Lab notebook: a nanobody on the exposed sheet of an HPr family phosphocarrier protein

The problem at this site is one of mixed chemistry. The nanobody has to cover a patch of β-strand whose greasy side chains lie among polar and charged ones, with loops at the edge that offer bare backbone groups. Oily binder side chains can bury the greasy part, but the polar groups around it lose water on binding and need partners in return. The target is an HPr family phosphocarrier protein from Lacrimispora indolis; such proteins relay phosphate during bacterial sugar uptake. Everything below, structures and changes in binding alike, was computed, and nothing was measured at the bench.

Target sequence: MEAFNFKVRVPVGIHVRNALLLSQKTVHYQSNIALHKGNRVANAKKLMDIMILRVRCGDEILFIMEGPDEKEMLNGVREFCEKNL

Starting nanobody sequence: EVQLVESGGGLVQPGGSLRLSCVGSGRTERISSMGWYRQAPGQEPEFLARISRSGDTVYADSVKGRFTISRDLAKSTVYLQMDYLKPEDTAVYYCNALDMRYIASAWGQGTQVTVSS

Modelled complex:
């Protein structure tokens, strides 16, 4: 199990474009990935699930990853967040 | 369904310790991991620690070295040992259970922790 906490800095928050890029990144991996915002949870491989969270600039989000390639997924997700969120 | 009940909260002086417990019941075989969050008034829940069924642990940087998560699989129970408590640790503490296969979670009702002189 890997976990990664991140504070969103991009002014638009998570919108359709960066949510799509996130989902395209995460579907590349075999591991499961949950995205938490507050008490809500989404499948971070599904664009609509990510969008429904309504993540805004300044929000704290948590990724939880479990599976055979969870360490590789963590590295990819961390890099994505640092460059795009 | 999974049901969670937290206990062990209370009033403690700065520098003190508390041990929280969270007992799971119902479909506990579906739980992939259990964790602790806290929420101060007017804020979103903050992740603290999580433990997987295999025993892997993850901590938020804010509590690393002060808080320790542990579990008893036979009792479907998770614990949070909180040491060197500070006034900023005052919050309602929530237990969470996560099913990673279906990306579904359950929450307890919370237990109040107050750190005050």
């Amino acid at each position: 199990m890997e976990a990664f906490n991140f504070k969103v800095r991009v002014p638009v928050g998570i919108h359709v474009r960066n949510a799509l890029l996130l989902s395209q990144k995460t579907v590349h991996y075999q591991s499961n990935i949950a995205l938490h915002k507050g008490n809500r949870v989404a499948n971070a491989k599904k664009l609509m699930d990510i969008m429904i969270l309504r993540v805004r600039c300044g929000d704290e989000i948590l990724f939880i990853m479990e599976g055979p390639d969870e360490k590789e997924m963590l590295n990819g997700v961390r890099e994505f967040c640092e460059k795009n969120l | 369904e999974v049901q969670l009940v937290e206990s062990g909260g209370g009033l403690v002086q700065p520098g003190g310790s508390l041990r929280l417990s969270c007992v799971g019941s119902g479909r506990t075989e579906r739980i992939s991991s259990m964790g602790w969050y806290r929420q101060a008034p007017g804020q979103e829940p903050e992740f603290l620690a999580r433990i997987s069924r295999s025993g892997d642990t993850v901590y938020a940087d804010s509590v690393k070295g002060r808080f320790t998560i542990s579990r008893d699989l036979a009792k479907s129970t998770v614990y949070l040992q909180m040491d060197y408590l500070k006034p900023e640790d005052t919050a309602v503490y929530y237990c969470n259970a996560l099913d990673m296969r279906y990306i579904a979670s359950a929450w307890g009702q919370g237990t109040q922790v107050t750190v005050s002189s």

Residues are numbered sequentially along each chain, not by an antibody scheme. In the starting model, binder Met100 and Ile103, both in CDR3, cover target Ile33, Ala34, Ala42 and Ile64 along with neighboring residues. CDR2 lies over target Met1, where binder Arg50, Ser52, Asp56 and Val58 gather. Framework residues join in: binder Tyr37 hydrogen-bonds to target His36, and binder Trp107 to the backbone of target Asn39.

1. In the Asp56 to Ser mutant, the bond with the target is predicted to be about as strong as in the starting design, which stays the best design so far. Binder Asp56, in CDR2, hydrogen-bonds to the backbone of target Met1 but also sits near target Glu70, another acid. Ser56 only grazes Met1. Perhaps losing the hydrogen bond and losing the like-charge pairing offset each other.

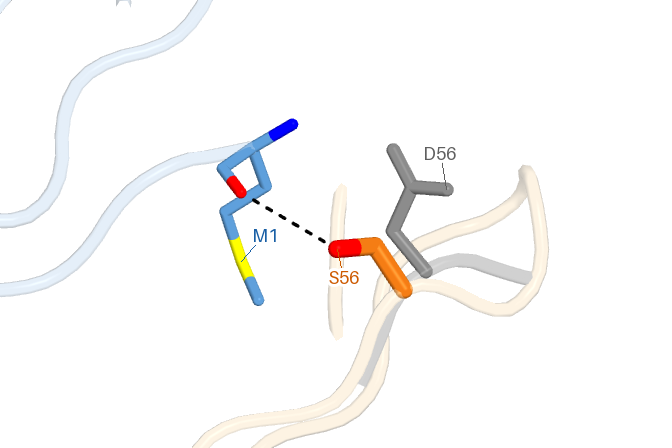
Asp56 to Ser, with the old side chain in gray, the new one in orange and target Met1 in blue. In every panel, a dashed line is a polar contact in that particular model; the text follows the consensus of the predictions, so the two can differ.

2. Mutant: Ser52 to Thr with Val58 to Gly; predicted classification: strongly affinity-reducing. The best design so far is unchanged. Both edits fall in CDR2, where Ser52 touches target Met1 and Val58 covers target Met1 and Ala3. The model gives no trustworthy placement for the new pair. Glycine has no side chain to cover a greasy neighbor, which may contribute, but the two edits are not separated.

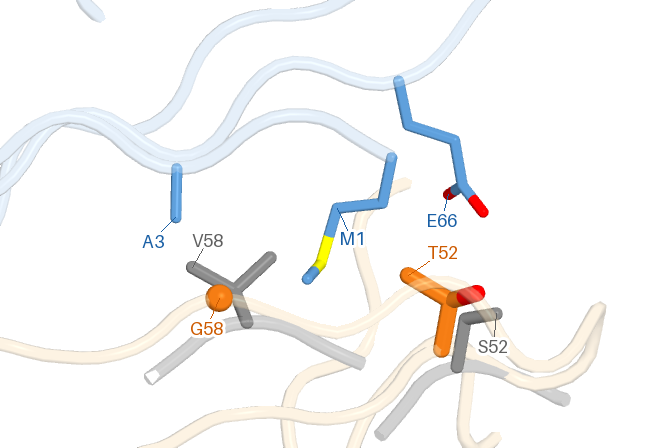
Ser52 to Thr and Val58 to Gly, drawn with target Met1, Ala3 and Glu66.

3. The sequence containing Ser105 to Gln is predicted to bind the target more tightly, and it becomes the best design so far. Ser105, late in CDR3, makes only slight contact with target Val41. Gln105 lies against Val41 and its side chain hydrogen-bonds to the backbone of target Asn39, in a loop. Binder Ile103 also gains contact with Val41. The likely reason is reach: glutamine is long enough to bring a polar group to that backbone.

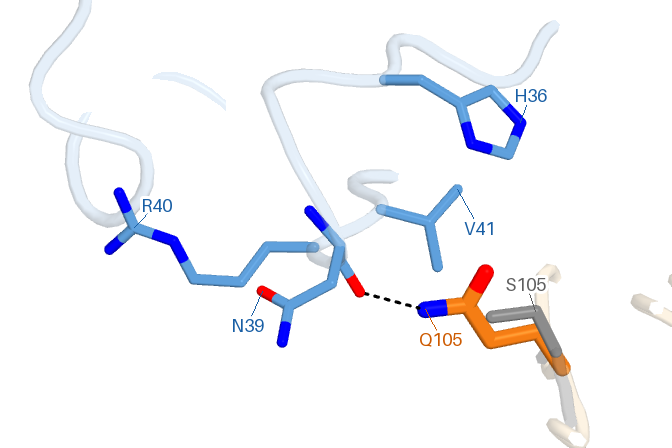
Ser105 to Gln, drawn with target His36, Asn39, Arg40 and Val41.

4. In the mutant with Met100 to Thr and Ile103 to Asn, the bond with the target is predicted to be far weaker than in the best design so far, which is kept. Met100 covers target Ile33, Ala34, Ile64 and Met65, among others, and its backbone hydrogen-bonds to target Asn32. Ile103 covers target Ala34, Val41, Ala42 and Asn43. With both replaced, the model no longer settles on a dependable pose. Two smaller or more polar side chains probably cannot repay the lost greasy contact; how the loss divides between them is unknown.

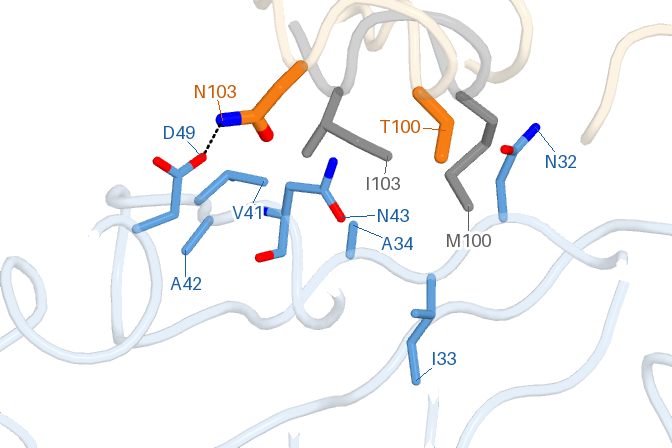
Met100 to Thr and Ile103 to Asn, drawn with target Asn32, Ile33, Ala34, Val41, Ala42, Asn43 and Asp49.

5. Mutant: Met34 to Leu with Ser52 to Asn; predicted classification: affinity-enhancing. It becomes the best design so far. Met34, in CDR1, has no steady contact with the target, and neither does Leu34. Ser52 touches target Met1; Asn52 keeps that contact and adds a hydrogen bond to target Glu66. An amide that can pair with an acid is a plausible source of the gain, though the edits came together and Leu34 may also contribute.

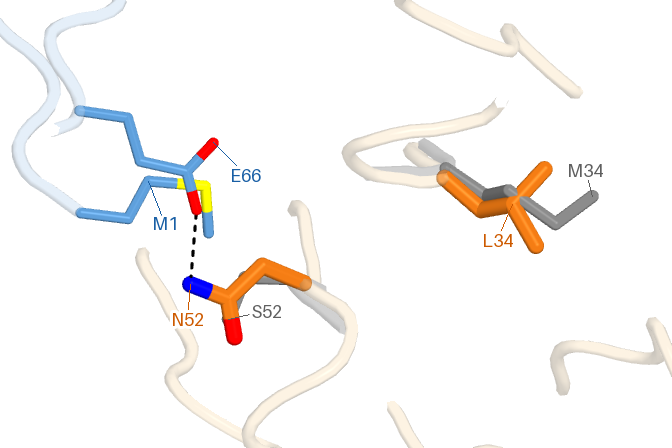
Ser52 to Asn and Met34 to Leu, drawn with target Met1 and Glu66.

6. The sequence containing Ser33 to Met is predicted to bind the target with essentially unchanged tightness, so the best design so far stays. Ser33, in CDR1, just brushes target Met1, while Met33 lies across target Met1, Ile64 and Glu66. Around it, binder Arg50 gains a hydrogen bond to target His36 but leaves Met1, and binder Pro45 leaves target Gly38. The new contacts may simply be paid for by those lost nearby.

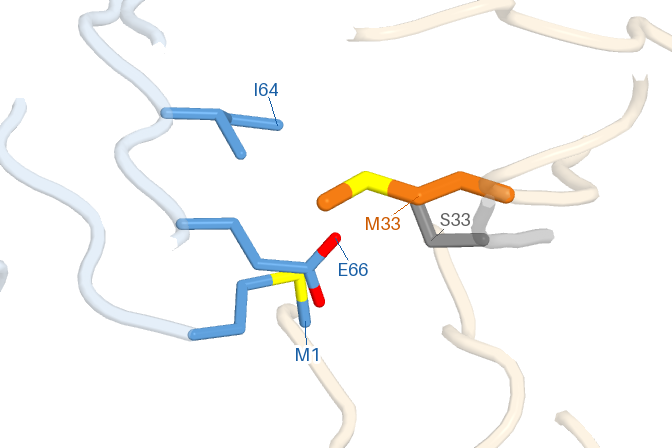
Ser33 to Met, drawn with target Met1, Ile64 and Glu66.

7. In the Gln105 to Ser mutant, the bond with the target is predicted to be weaker than in the best design so far, which is retained. This edit restores the starting residue in the newer background. The hydrogen bond to the backbone of target Asn39 disappears, contact with target Val41 thins out, and binder Met100 loses touch with target Glu66. Serine is probably too short to do glutamine's work here, in agreement with the third mutant.

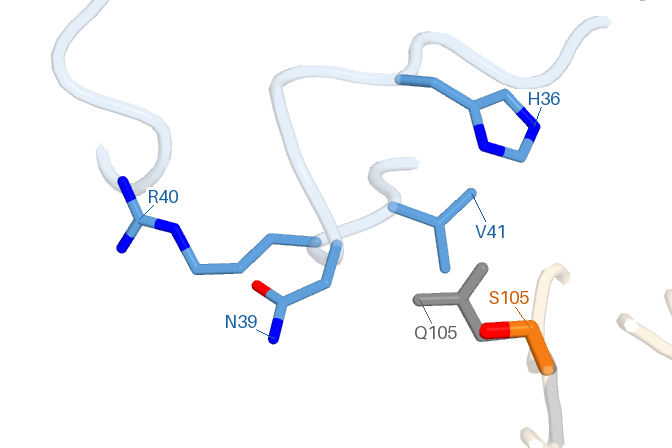
Gln105 to Ser, drawn with target His36, Asn39, Arg40 and Val41.

8. Mutant: Asn52 to Leu with Asp56 to Gly; predicted classification: strongly affinity-reducing. The best design so far stands. Leu52 reaches more greasy surface than Asn52, touching target Met1, Ala3 and Ile64, but gives up the hydrogen bond to target Glu66. Gly56 loses the slight contact Asp56 had with Met1. Binder Arg53 gains a salt bridge with Glu66, yet binder Arg50 and Val58 both leave Met1. An oily side chain leaves the acid without its amide partner, a likely part of the cost, but the edits are not separated.

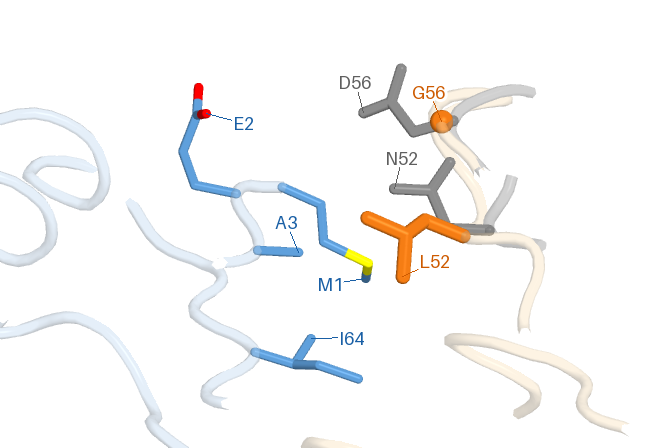
Asn52 to Leu and Asp56 to Gly, with the old binder laid onto the new pose and target Met1, Glu2, Ala3 and Ile64 drawn.

9. The sequence containing Ile103 to Leu is predicted to bind the target more loosely, and the best design so far is kept. Ile103 touches target Ala34, Val41, Ala42 and Asn43; Leu103 holds only the last two. Elsewhere, binder Leu98 loses target Ile64, Met100 loses target Met65, and Trp107 loses its hydrogen bond to the backbone of target Asn39. Leucine is as greasy as isoleucine, so the difference more likely lies in side-chain shape.

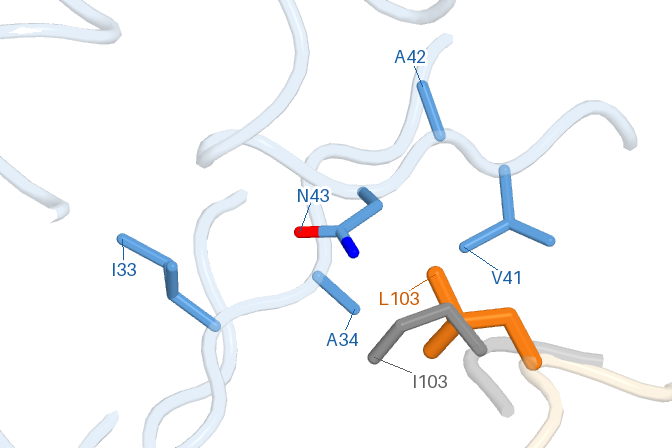
Ile103 to Leu, drawn with target Ile33, Ala34, Val41, Ala42 and Asn43.

10. In the Ser32 to Glu mutant, the bond with the target is predicted to be far weaker than in the best design so far, which remains in place. Ser32, in CDR1, lies at the edge of target Glu66, and Glu32 has no steady contact at all. Binder Arg50 and Leu98 lose target Ile64, and Trp107 loses its hydrogen bond to the Asn39 backbone. Repulsion between two acids is the probable cause.

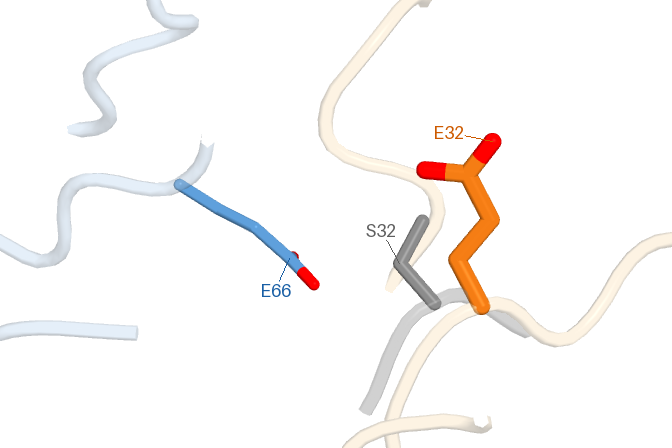
Ser32 to Glu, drawn with target Glu66.

11. Mutant: Ile103 to Tyr; predicted classification: affinity-reducing. The best design so far does not change. Tyr103 gains target Ile33 and keeps Ala34, Ala42 and Asn43, but loses Val41. Meanwhile binder Met100 gives up target Ile64, Met65 and Glu66. The bulkier aromatic ring seems to claim space at its neighbor's expense.

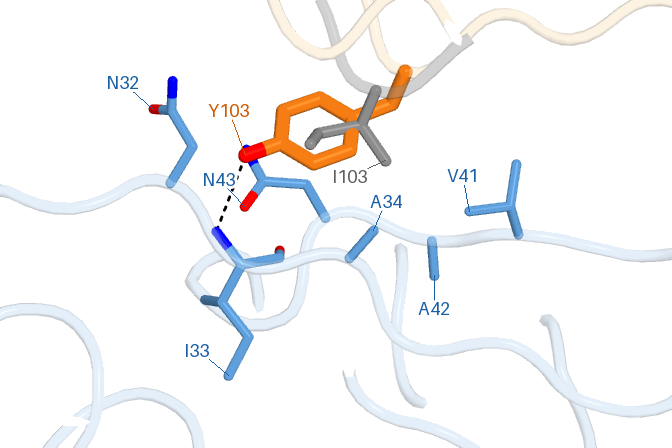
Ile103 to Tyr, drawn with target Asn32, Ile33, Ala34, Val41, Ala42 and Asn43.

12. The sequence containing Leu98 to Glu and Ile103 to Gly is predicted to bind the target far more loosely, and the best design so far carries on. Both edits are in CDR3. Leu98 rests on target His36 and Ile64, and Ile103 on Ala34, Val41, Ala42 and Asn43. No reliable position emerges for either replacement. One edit puts a charge where a greasy side chain sat and the other removes a side chain entirely; either could do harm, and this mutant cannot apportion it.

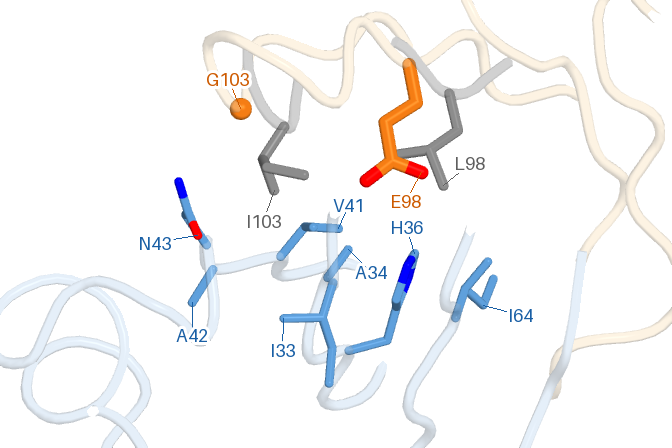
Ile103 to Gly and Leu98 to Glu, drawn with target Ile33, Ala34, His36, Val41, Ala42, Asn43 and Ile64.

13. In the mutant with Asp56 to Phe and Met100 to Asn, the bond with the target is predicted to be far weaker than in the best design so far, which is kept. Asp56 has only a light touch on target Met1, whereas Met100 spans target Asn32, Ile33, Ala34, Ile64, Met65 and Glu66. The model cannot place the new side chains with confidence. Exchanging a long greasy side chain for a polar amide is a likely contributor, but the effect of Phe56 is not isolated.

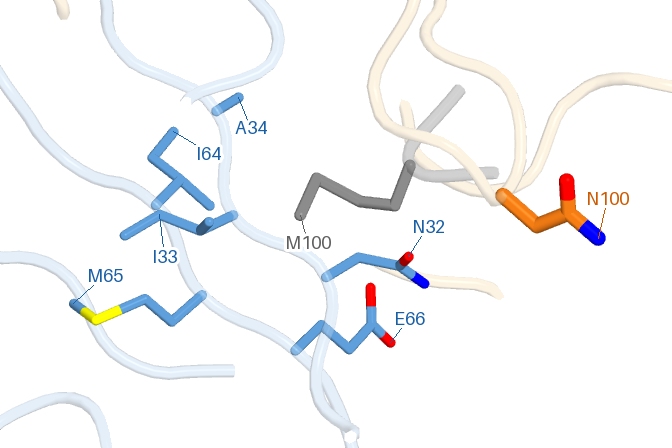
Met100 to Asn, drawn with target Asn32, Ile33, Ala34, Ile64, Met65 and Glu66.

14. Mutant: Gln105 to Glu; predicted classification: affinity-reducing. The best design so far holds. Glu105 is close to glutamine in size and still covers target Val41, but the hydrogen bond to the backbone of target Asn39 is gone. So is the one from binder Trp107 to that same backbone. Since size barely changes, the swap of a neutral amide for a negative charge is the likelier culprit.

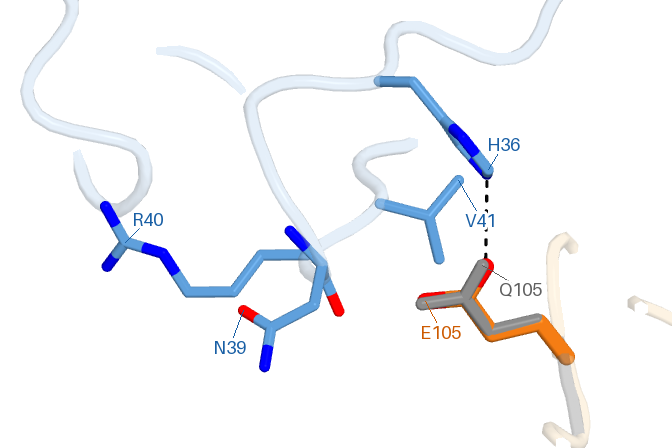
Gln105 to Glu, drawn with target His36, Asn39, Arg40 and Val41.

15. The sequence containing Ile51 to Leu is predicted to bind the target with much the same tightness, and the best design so far is left as it was. Ile51, in CDR2, skims target Met1, and so does Leu51. Binder Asp56 gains a fuller contact with Met1. One greasy side chain replaces another of equal size at a spot that contributes little contact, so a small effect is unsurprising.

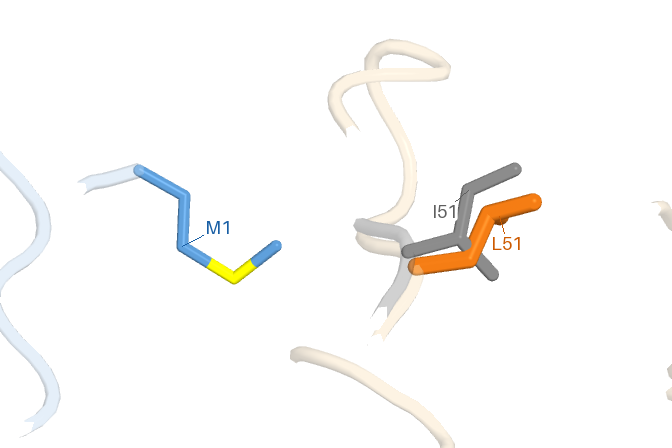
Ile51 to Leu, drawn with target Met1.

16. In the mutant with Asn52 to Ile and Arg101 to Gln, the bond with the target is predicted to be far weaker than in the best design so far, which stays. Ile52 spreads over target Met1, Glu2, Ala3 and Ile64 but loses the hydrogen bond to target Glu66. Position 101, in CDR3, makes only marginal contact with target Asn32 before and after. Binder Arg50 leaves both Met1 and Ile64. As with Leu52, extra greasy contact does not make up for the change, though here too a second edit is present.

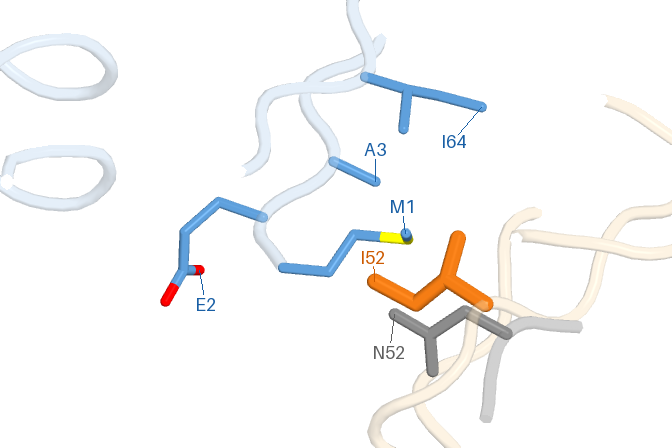
Asn52 to Ile, with the old binder laid onto the new pose and target Met1, Glu2, Ala3 and Ile64 drawn.

17. Mutant: Ser33 to Pro with Ile103 to Pro; predicted classification: strongly affinity-reducing. The best design so far is not replaced. Pro33 makes firmer contact with target Met1 than Ser33 did. Pro103 keeps target Val41, Ala42 and Asn43 but loses Ala34. Binder Met100 leaves target Glu66, and Trp107 loses its hydrogen bond to the Asn39 backbone. Proline is rigid and may disturb either loop; this pair alone does not show which matters more.

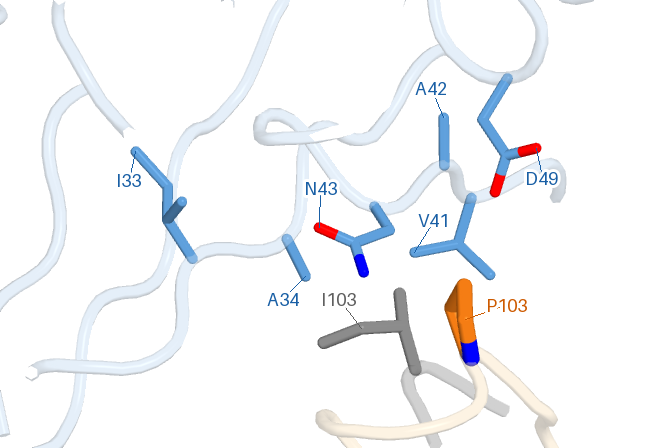
Ile103 to Pro, drawn with target Ile33, Ala34, Val41, Ala42, Asn43 and Asp49.

18. The sequence containing Ser33 to Pro alone is predicted to bind the target more loosely, and the best design so far is retained. Pro33 again presses on target Met1, but binder Arg50 and Leu98 lose target Ile64 and Trp107 loses its hydrogen bond to the Asn39 backbone. The drop is smaller than for the double mutant, so Pro103 probably adds a cost of its own. Proline's stiffness may explain why a gained contact does not help.

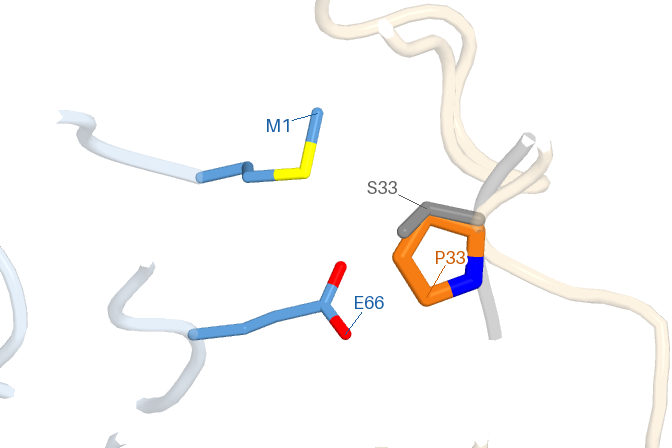
Ser33 to Pro, drawn with target Met1 and Glu66.

19. In the mutant with Asp56 to Ser and Ala104 to Thr, the bond with the target is predicted to be stronger than in the best design so far, and this mutant takes its place. Asp56 has been making only faint contact with target Met1; Ser56 hydrogen-bonds to the Met1 backbone. Position 104, in CDR3, has no steady target contact with either residue. The new hydrogen bond is a plausible reason, but Ser56 alone made little difference in the starting design, so the share owed to Thr104, or to the changed background, stays open.

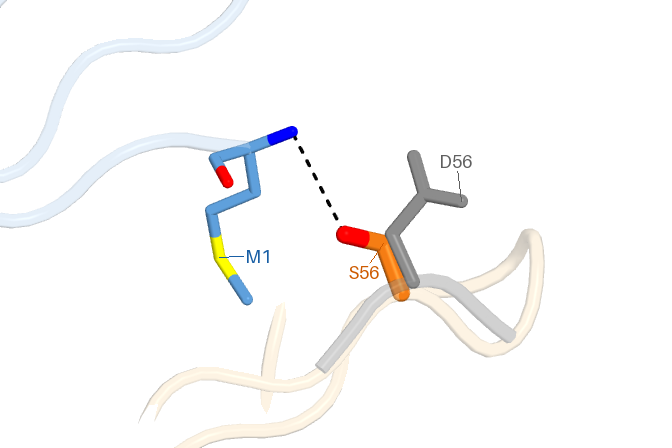
Asp56 to Ser, drawn with target Met1.

The last mutant is the overall best. It differs from the start by Met34 to Leu, Ser52 to Asn, Asp56 to Ser, Ala104 to Thr and Ser105 to Gln, and is predicted to bind far more tightly than the starting design, with a confidently modelled interface. Whether it binds in reality is unknown.

Final nanobody sequence: EVQLVESGGGLVQPGGSLRLSCVGSGRTERISSLGWYRQAPGQEPEFLARINRSGSTVYADSVKGRFTISRDLAKSTVYLQMDYLKPEDTAVYYCNALDMRYITQAWGQGTQVTVSS

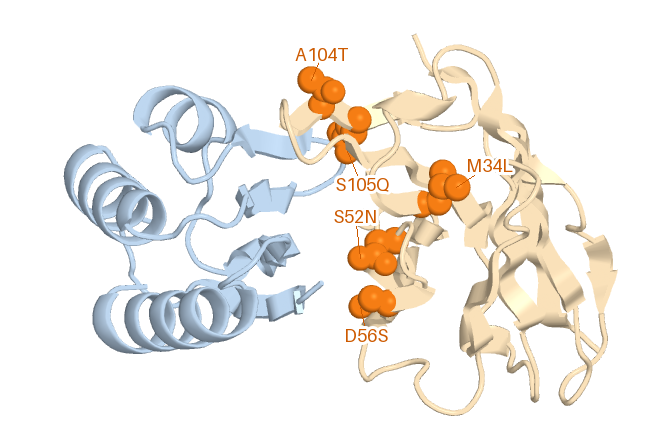
The whole final complex, with the target in pale blue, the binder in pale orange and the side chains that differ from the start as orange spheres.

What this target wants from a binder, as far as the predictions go, is a greasy CDR3 center with well-placed polar groups around it. At position 103 they favor isoleucine: leucine and tyrosine are each worse alone, and asparagine, glycine and proline all appear in mutants that fare far worse. Met100 and Leu98 appear to need long, greasy side chains over the sheet, though polar or charged replacements there were tried only alongside other edits.

At the rim, position 105 has the clearest lesson. The predictions favor a neutral side chain long enough to hydrogen-bond to the backbone of target Asn39; serine and glutamate both lose that bond and both do worse. At position 52 they favor asparagine, which pairs with target Glu66, over leucine or isoleucine, although every edit there had a companion. Position 56 tolerates serine in place of the acid, and serine can hydrogen-bond to the backbone of target Met1. Val58 is best left covering target Met1 and Ala3, with the caution that its loss was tested only in a pair.

The predictions also advise against a new acid near target Glu66, as at position 32, and against proline at position 33. More contact is not a reliable guide by itself: methionine at 33 gains plenty and changes little, and the greasy residues at 52 gain surface in mutants that bind far worse. An edit is better judged by what the whole interface keeps as well as by what the new side chain touches.